# Reading a nanobody's interface with chloroplast ATP synthase epsilon

The target is the epsilon chain of chloroplast ATP synthase, the enzyme that makes ATP during photosynthesis.

Target sequence: MTFNLCVLTPNRIVWDSEVKEIILSTNSGQIGVLQNHAPIATALDIGILRIRLKDRWLTMALMGGFARIGNNEITILVTDAESASDINPQEAQQTLQIAEANLNKAEGKRETIEANLSLRRAKTRVEAIVETIKRIS

Starting nanobody: EVQLVESGGGVVQPGGSLRLSCAASGSILNIAIMAWYRQAPGKQRELVALIIIGEPIYSADSVKGRFTISRVNAKDTVYLQMNSLRPEDTALYYCYMLKYVGGDKSEYWGQGTLVTVSS

This is the structural model for those sequences.
């Protein structure tokens, strides 16, 4: 059966409909969520959200935030979200190369922390593309 | 419409090498995603290696360190160099390309080239 998933950023609703399953990347690992999952509130790391519809999976890149699960509903509030199908592969690869270069050039603690964060975001966007391509049969 | 034709498959002994080629009927300069898949008898098709632009991004754990994907734009061709071949690498190998044009996506598949690794 299904449950309601809502994915929000500060500026928009990215997803608001019923789904069959999700796989969510949390700070402590991945969790699979089906209908009637026990209540949970958790922080989300930068990572992949996978959404199972009827007989297909969708992939989103999430840039960190918070999830609340309960009452057959899931609300995900993140700083940014992109469906893998909306990510331009050329732009994503170029952004990754730039982020890698910036980390190599980073000096001092603050700049290195920021460069690492940017790199994690860029890697996750490319990973979302790879996960989508893996599922082509 | 882009047509893809694979070649380079054949019968080889374990430990041997093969180089698969995927020739496109048109320019691949504007094609961002290129990949090789394989399908062994009775199994689902699996992604083997993926290149985005000129960067190999992914290879399956089972082939990591042994298979290398590359592209040569001047020849409109994508390659899969397969080294240290094993019997479990026996499969039909398919070339795949995904082209983005004005927000639209076009998928192209070859018909496949058979690789048989037997002792």
């Amino acid at each position: 059966m299904t449950f309601n998933l809502c994915v929000l950023t500060p500026n928009r609703i990215v997803w608001d409909s019923e789904v069959k399953e999700i796989i969510l990347s949390t700070n402590s690992g991945q969790i699979g969520v089906l209908q009637n999952h026990a209540p949970i509130a958790t922080a989300l790391d930068i990572g992949i959200l996978r959404i199972r519809l009827k007989d297909r999976w969708l992939t989103m890149a999430l840039m960190g935030g918070f999830a609340r699960i309960g009452n057959n509903e899931i609300t995900i509030l993140v700083t940014d979200a992109e469906s893998a199908s909306d990510i331009n592969p050329q732009e994503a690869q170029q952004t990754l190369q730039i982020a890698e270069a910036n980390l190599n050039k980073a000096e001092g603690k603050r700049e290195t922390i920021e460069a690492n964060l940017s790199l994690r975001r860029a890697k996750t966007r490319v990973e979302a593309i790879v996960e989508t391509i893996k599922r082509i049969s | 419409e882009v047509q893809l034709v694979e070649s380079g498959g054949g019968v080889v002994q374990p430990g041997g090498s093969l180089r698969l080629s995927c020739a496109a009927s048109g320019s691949i300069l504007n094609i961002a995603i290129m990949a090789w898949y394989r399908q062994a008898p009775g199994k689902q098709r699996e992604l083997v290696a993926l290149i985005i632009i000129g960067e190999p991004i992914y290879s399956a754990d089972s082939v990591k360190g042994r298979f290398t994907i590359s592209r040569v734009n001047a020849k409109d061709t994508v390659y899969l160099q397969m080294n240290s071949l094993r019997p479990e690498d026996t499969a039909l190998y398919y070339c795949y390309m995904l082209k983005y044009v004005g927000g639209d996506k076009s998928e192209y598949w070859g018909q496949g080239t058979l690789v048989t690794v037997s002792s």

The site spans two largely helical stretches of the target. S85 to Q97 is mostly polar, with the nonpolar ring of P89 among its residues, while V126 to S137 offers the hydrophobic V130, I133 and I136.

Numbering is sequential along each chain rather than by an antibody scheme, and all mutations are in the binder. None of these binders has been made or tested; both structures and binding effects are computed.

## The CDR loops across both target stretches

Trial 1: What do L50F and Y58F in CDR2 do to the starting design?

Prediction: The pair is predicted to be harmful. Binder residue 50 still meets target V130 and I133, and residue 58 still meets target V130 and K134. Binder Y100 even gains hydrogen bonds to the target backbone, so the contacts leave the loss unexplained.

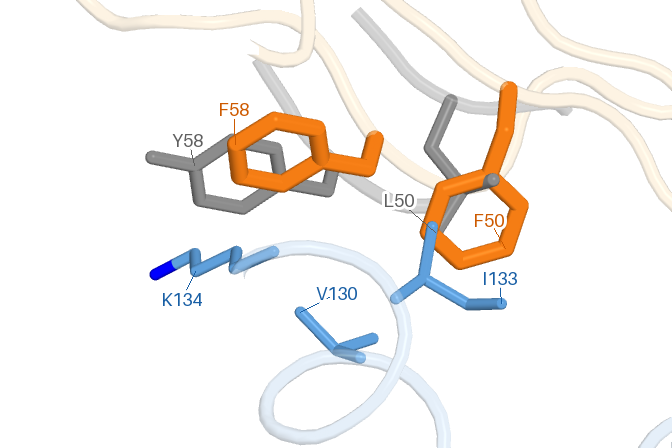
L50F and Y58F, with old side chains gray, new ones orange, and target V130, I133 and K134 blue. Only one of the repeated predictions is pictured each time, with dashes for its possible hydrogen bonds; only those that persist from model to model count as bonds in the text.

Trial 2: What about Y58F alone?

Prediction: It is predicted to be neutral, and the starting design remains the baseline. The ring lies against target V130 and K134 with or without its hydroxyl. This points to L50F as the earlier liability, perhaps through its bulk.

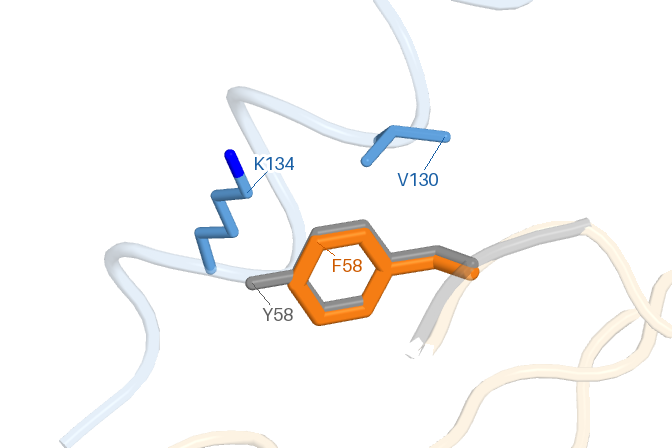
Y58F beside target V130 and K134.

Trial 3: How do I33V in CDR1 and I52Y in CDR2 fare?

Prediction: They are predicted to diminish binding greatly. Both isoleucines touch target P89, and binder I33 also reaches target I133, but the variant cannot be placed reliably. Shrinking one side chain or enlarging the other may spoil the fit around the proline.

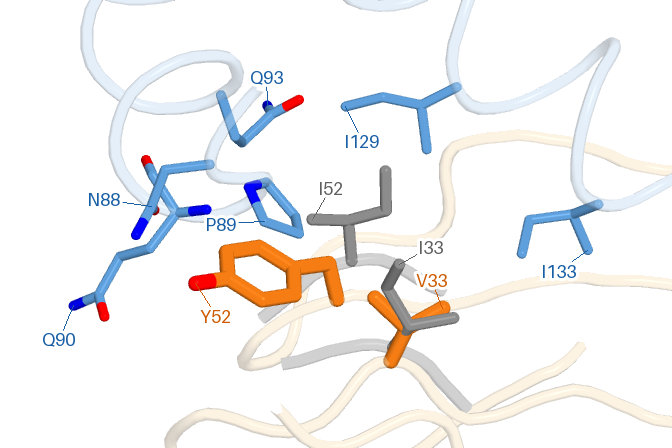
I33V and I52Y laid onto the earlier design's pose, near target P89, Q93 and I133.

Trial 4: What happens when Y58F accompanies Y100F in CDR3?

Prediction: The predicted effect is positive, and both mutations enter the baseline. Binder F58 keeps the same partners, while residue 100 extends from target P89 to I87 and N88 as well. Since Y58F alone is neutral, Y100F probably drives the gain, perhaps because the ring settles more easily without its hydroxyl.

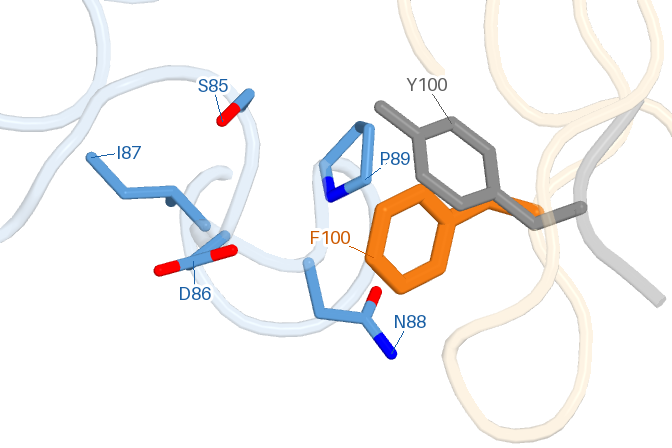
Y100F along target S85 to P89.

Trial 5: What follows from L29K in CDR1 with K105L in CDR3?

Prediction: Together they are predicted to be highly deleterious. In the baseline, binder L29 only grazes target Q90, and binder K105 target S85. The variant has no dependable placement, which such faint contacts do not explain.

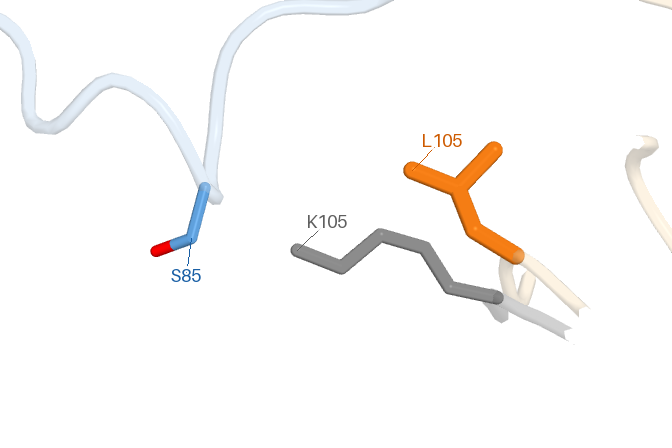
K105L beside target S85.

Trial 6: What does A32E do in CDR1?

Prediction: The predicted effect is strongly negative. Alanine touches target P89 and Q90, whereas glutamate keeps only P89, and binder F100 loses target I87. A long, charged side chain probably fits poorly beside the proline.

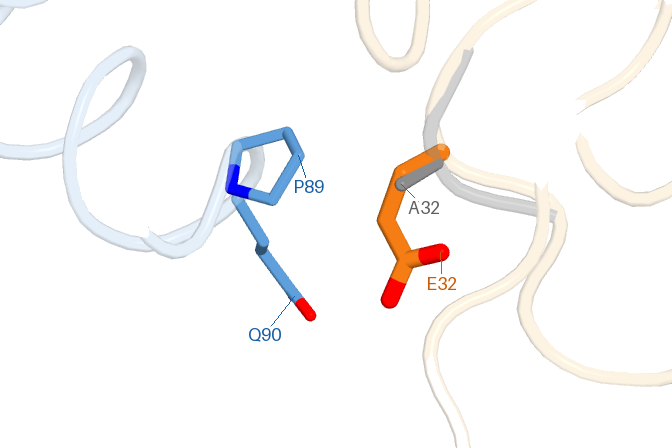
A32E beside target P89 and Q90.

Trial 7: And I33H, next door?

Prediction: It is predicted to be very harmful. Isoleucine bridges target P89 and I133, while histidine leaves the binding geometry uncertain. A polar ring seems ill suited to the space between these nonpolar groups.

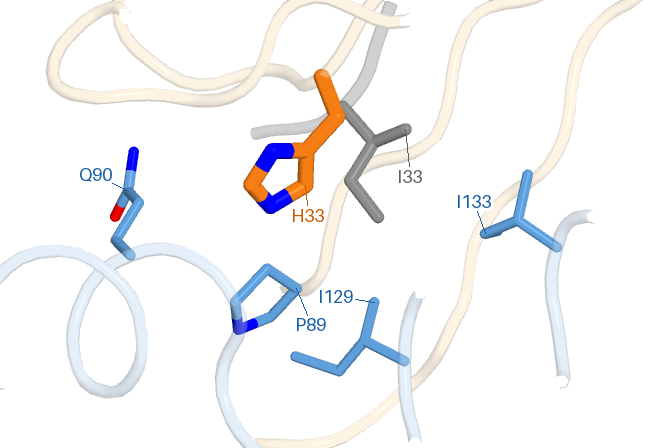
I33H laid onto the earlier design's pose, near target P89, I129 and I133.

## Around target P89, I133 and I136

Trial 8: How does Y96I in CDR3 compare with the baseline?

Prediction: This mutation is predicted to diminish binding. Tyrosine rests on target I136, but the shorter isoleucine finds no lasting partner. Binder L98 picks up target I133 and I136, yet binder F100 loses target I87 and N88, suggesting that the shift carries a cost elsewhere.

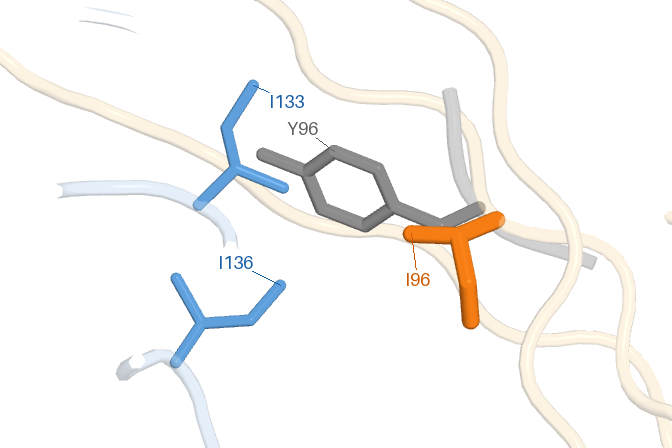
Y96I near target I133 and I136.

Trial 9: What is the effect of I33L in CDR1?

Prediction: It is predicted to boost binding and joins the baseline. Leucine preserves the bridge between target P89 and I133, and binder I53 gains target Q94. Moving the branch point may improve the fit while keeping the same size and hydrophobicity.

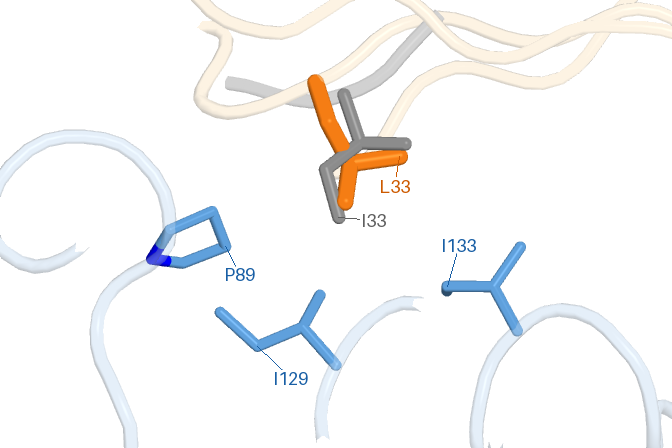
I33L among target P89, I129 and I133.

Trial 10: What if CDR3 carries L98D and F100L?

Prediction: The pair is predicted to be severely deleterious. Baseline L98 brushes target P89 and binder F100 covers target I87 to P89, but no trustworthy arrangement emerges for the variant. Burying a charge or removing the aromatic ring could each be responsible.

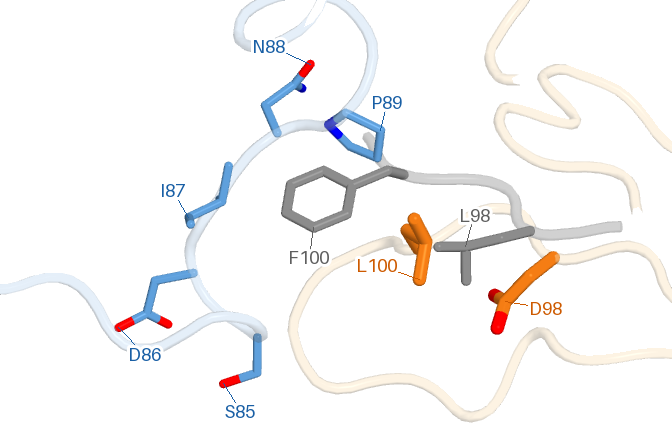
L98D and F100L along target S85 to P89.

Trial 11: How about L33F in CDR1 with F100Y in CDR3?

Prediction: A large negative effect is predicted. Both original residues touch target P89, and the variant's position is unresolved. Phenylalanine may crowd the gap toward target I133, while tyrosine undoes the likely gain of trial 4; their shares cannot be separated.

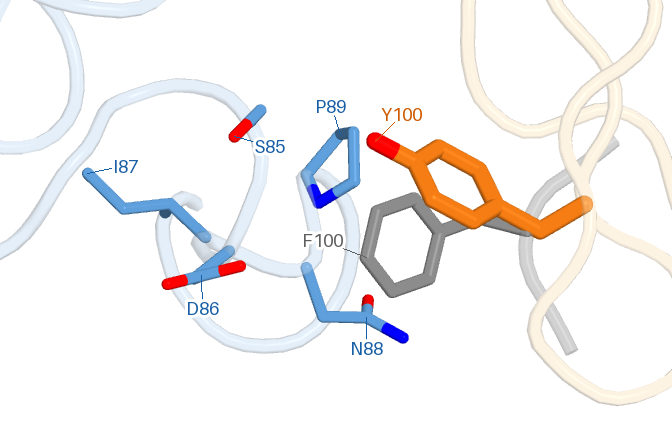
F100Y along target S85 to P89.

## CDR2 and the target's polar stretch

Trial 12: What does I57L do in CDR2?

Prediction: It is predicted to be harmful. Isoleucine only skims target Q93, V126 and V130, whereas leucine sits against both valines, and other binder residues gain contacts too. These additions do not account for the decline.

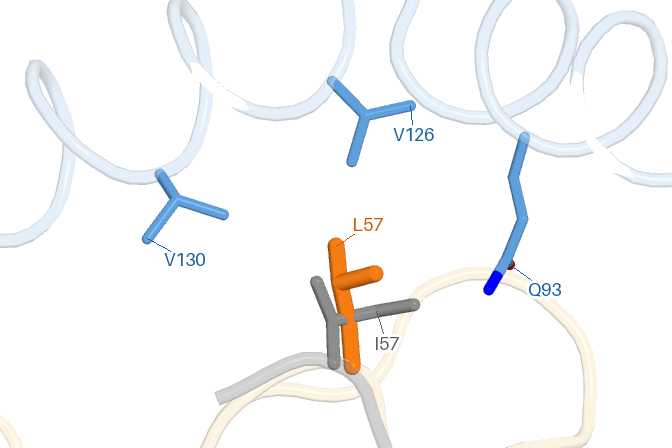
I57L near target Q93, V126 and V130.

Trial 13: How does I53M in the same loop fare?

Prediction: The mutation is predicted to be harmless, and the baseline stands. Flexible methionine lies along target Q90, Q93 and Q94 just as isoleucine does. Binder K105 loses a hydrogen bond to the target S85 backbone, without evident net cost.

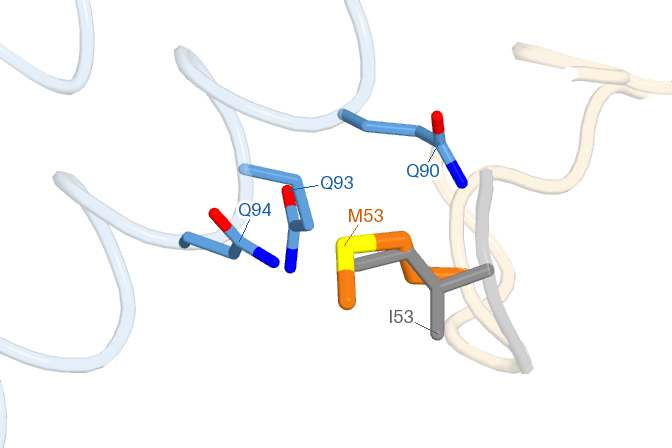
I53M beside target Q90, Q93 and Q94.

Trial 14: What comes of pairing L50F in CDR2 with F100L in CDR3?

Prediction: They are predicted to diminish binding sharply. Binder residue 50 adds target I133 to its V130 contact, but residue 100 keeps only target N88, losing I87 and P89. Leucine probably cannot replace a broad ring there, though trials 1 and 2 also cast suspicion on L50F.

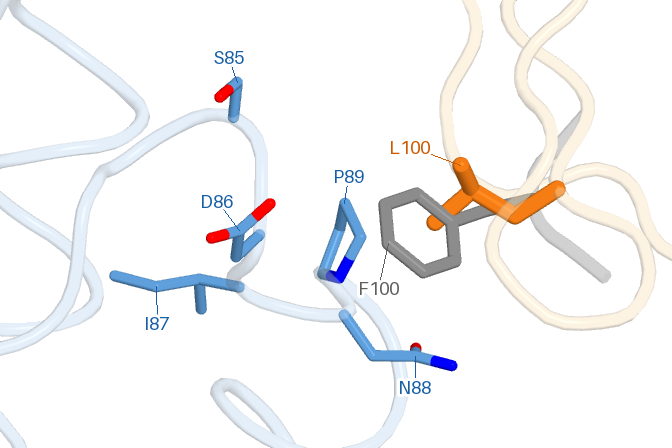
F100L along target S85 to P89.

Trial 15: What about I53R in CDR2 with F100W in CDR3?

Prediction: The combination is predicted to be neutral and is not carried forward. Arginine retains target Q90, Q93 and Q94, and tryptophan adds target D86 to the I87 to P89 patch. Larger side chains seem tolerated, although opposing effects could cancel.

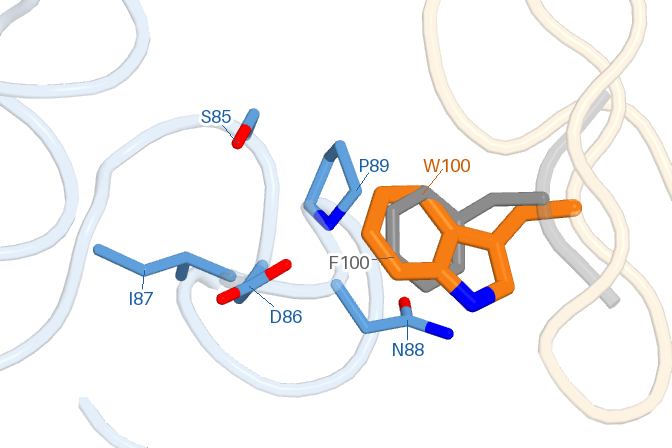
F100W along target S85 to P89.

Trial 16: What do I53N in CDR2 and K105N in CDR3 do together?

Prediction: They are predicted to be beneficial, and both enter the baseline. Binder N53 gives up target Q94 but forms hydrogen bonds with target Q93 and the Q90 backbone. Binder N105 keeps lysine's bond to the target S85 backbone, while binder Y96 gains target I133 and binder F100 gains target D86. A short amide plausibly suits this glutamine-rich surface, but neither mutation is tried alone.

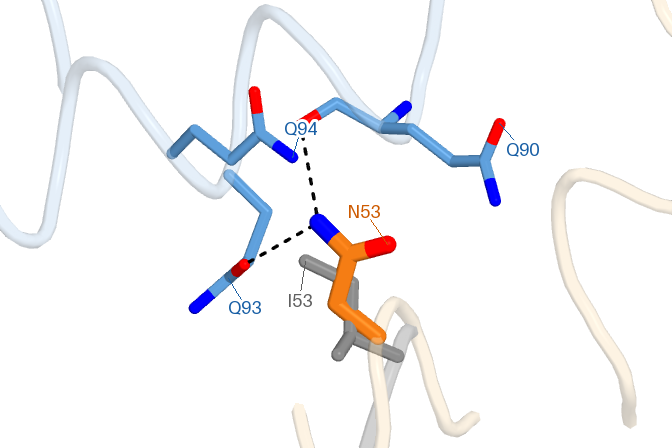
I53N beside target Q90, Q93 and Q94.

## Beside target V130 and P89

Trial 17: What happens when F58Y restores the CDR2 tyrosine?

Prediction: The predicted effect is negligible, so the baseline keeps F58. Either ring contacts target V130 and K134, again suggesting that the hydroxyl matters little.

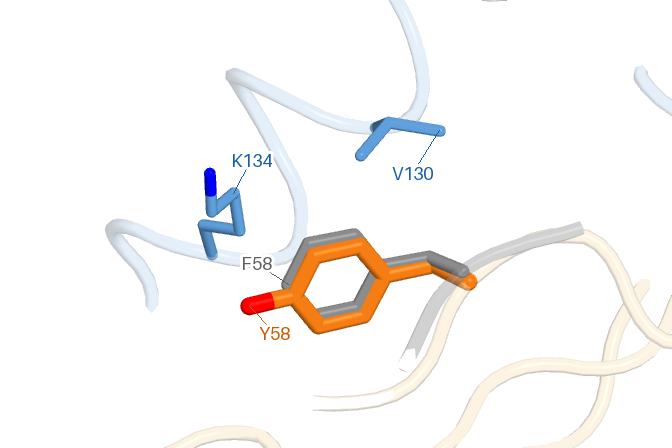
F58Y beside target V130 and K134.

Trial 18: How do A32V in CDR1 and L98G in CDR3 fare?

Prediction: The pair is predicted to be deleterious. Valine keeps target P89 and Q90, while glycine loses leucine's faint touch on P89. Despite new contacts elsewhere, binder L33 loses target I133 and binder N53 loses its bond to the target Q90 backbone. Added bulk or a looser CDR3 may shift the interface.

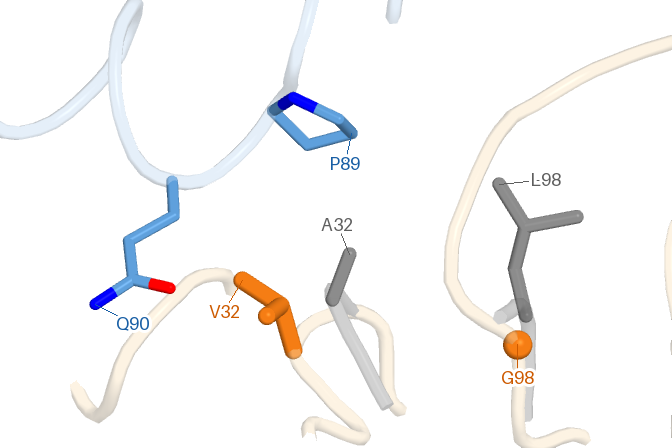
A32V and L98G near target P89 and Q90.

## The whole interface

The best design comes from trial 16 and carries I33L, I53N, Y58F, Y100F and K105N. It is predicted to bind far better than the start, with a confidently modelled interface.

Final nanobody: EVQLVESGGGVVQPGGSLRLSCAASGSILNIALMAWYRQAPGKQRELVALIINGEPIFSADSVKGRFTISRVNAKDTVYLQMNSLRPEDTALYYCYMLKFVGGDNSEYWGQGTLVTVSS

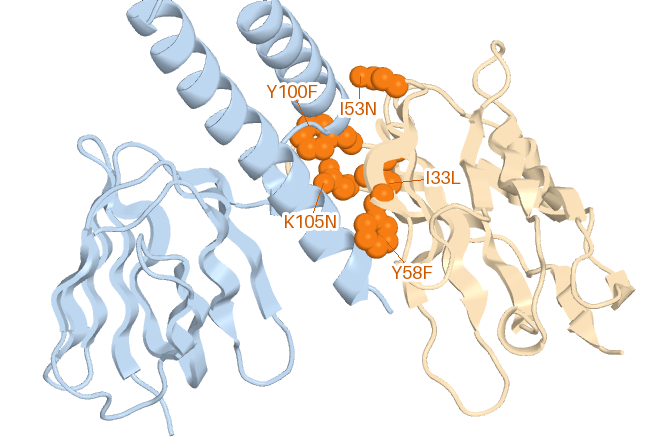
The final complex, with the target pale blue, the binder pale orange and side chains that differ from the start as orange spheres.

What does this target want from a binder?

The predictions favor a close nonpolar fit around target P89: a small alanine at binder position 32, leucine at 33 reaching across to target I133, and isoleucine at 52. At binder position 100 they favor phenylalanine, with tryptophan a possible alternative.

Along the target's hydrophobic helix, the favored design retains binder L47, L50, Y96 and W109, with Y37 bonding to the target I133 backbone. Either phenylalanine or tyrosine serves at binder position 58. On the polar side, the predictions favor hydrogen-bonding asparagines at binder positions 53 and 105, taken as a pair.

They disfavor glutamate at binder position 32, histidine at 33, leucine at 57, isoleucine at 96 and probably phenylalanine at 50. Leucine at 100 and replacements of L98 look risky too, though that evidence comes only from paired mutations. Extra contacts alone are a poor guide, since several variants gain them while predicted binding falls.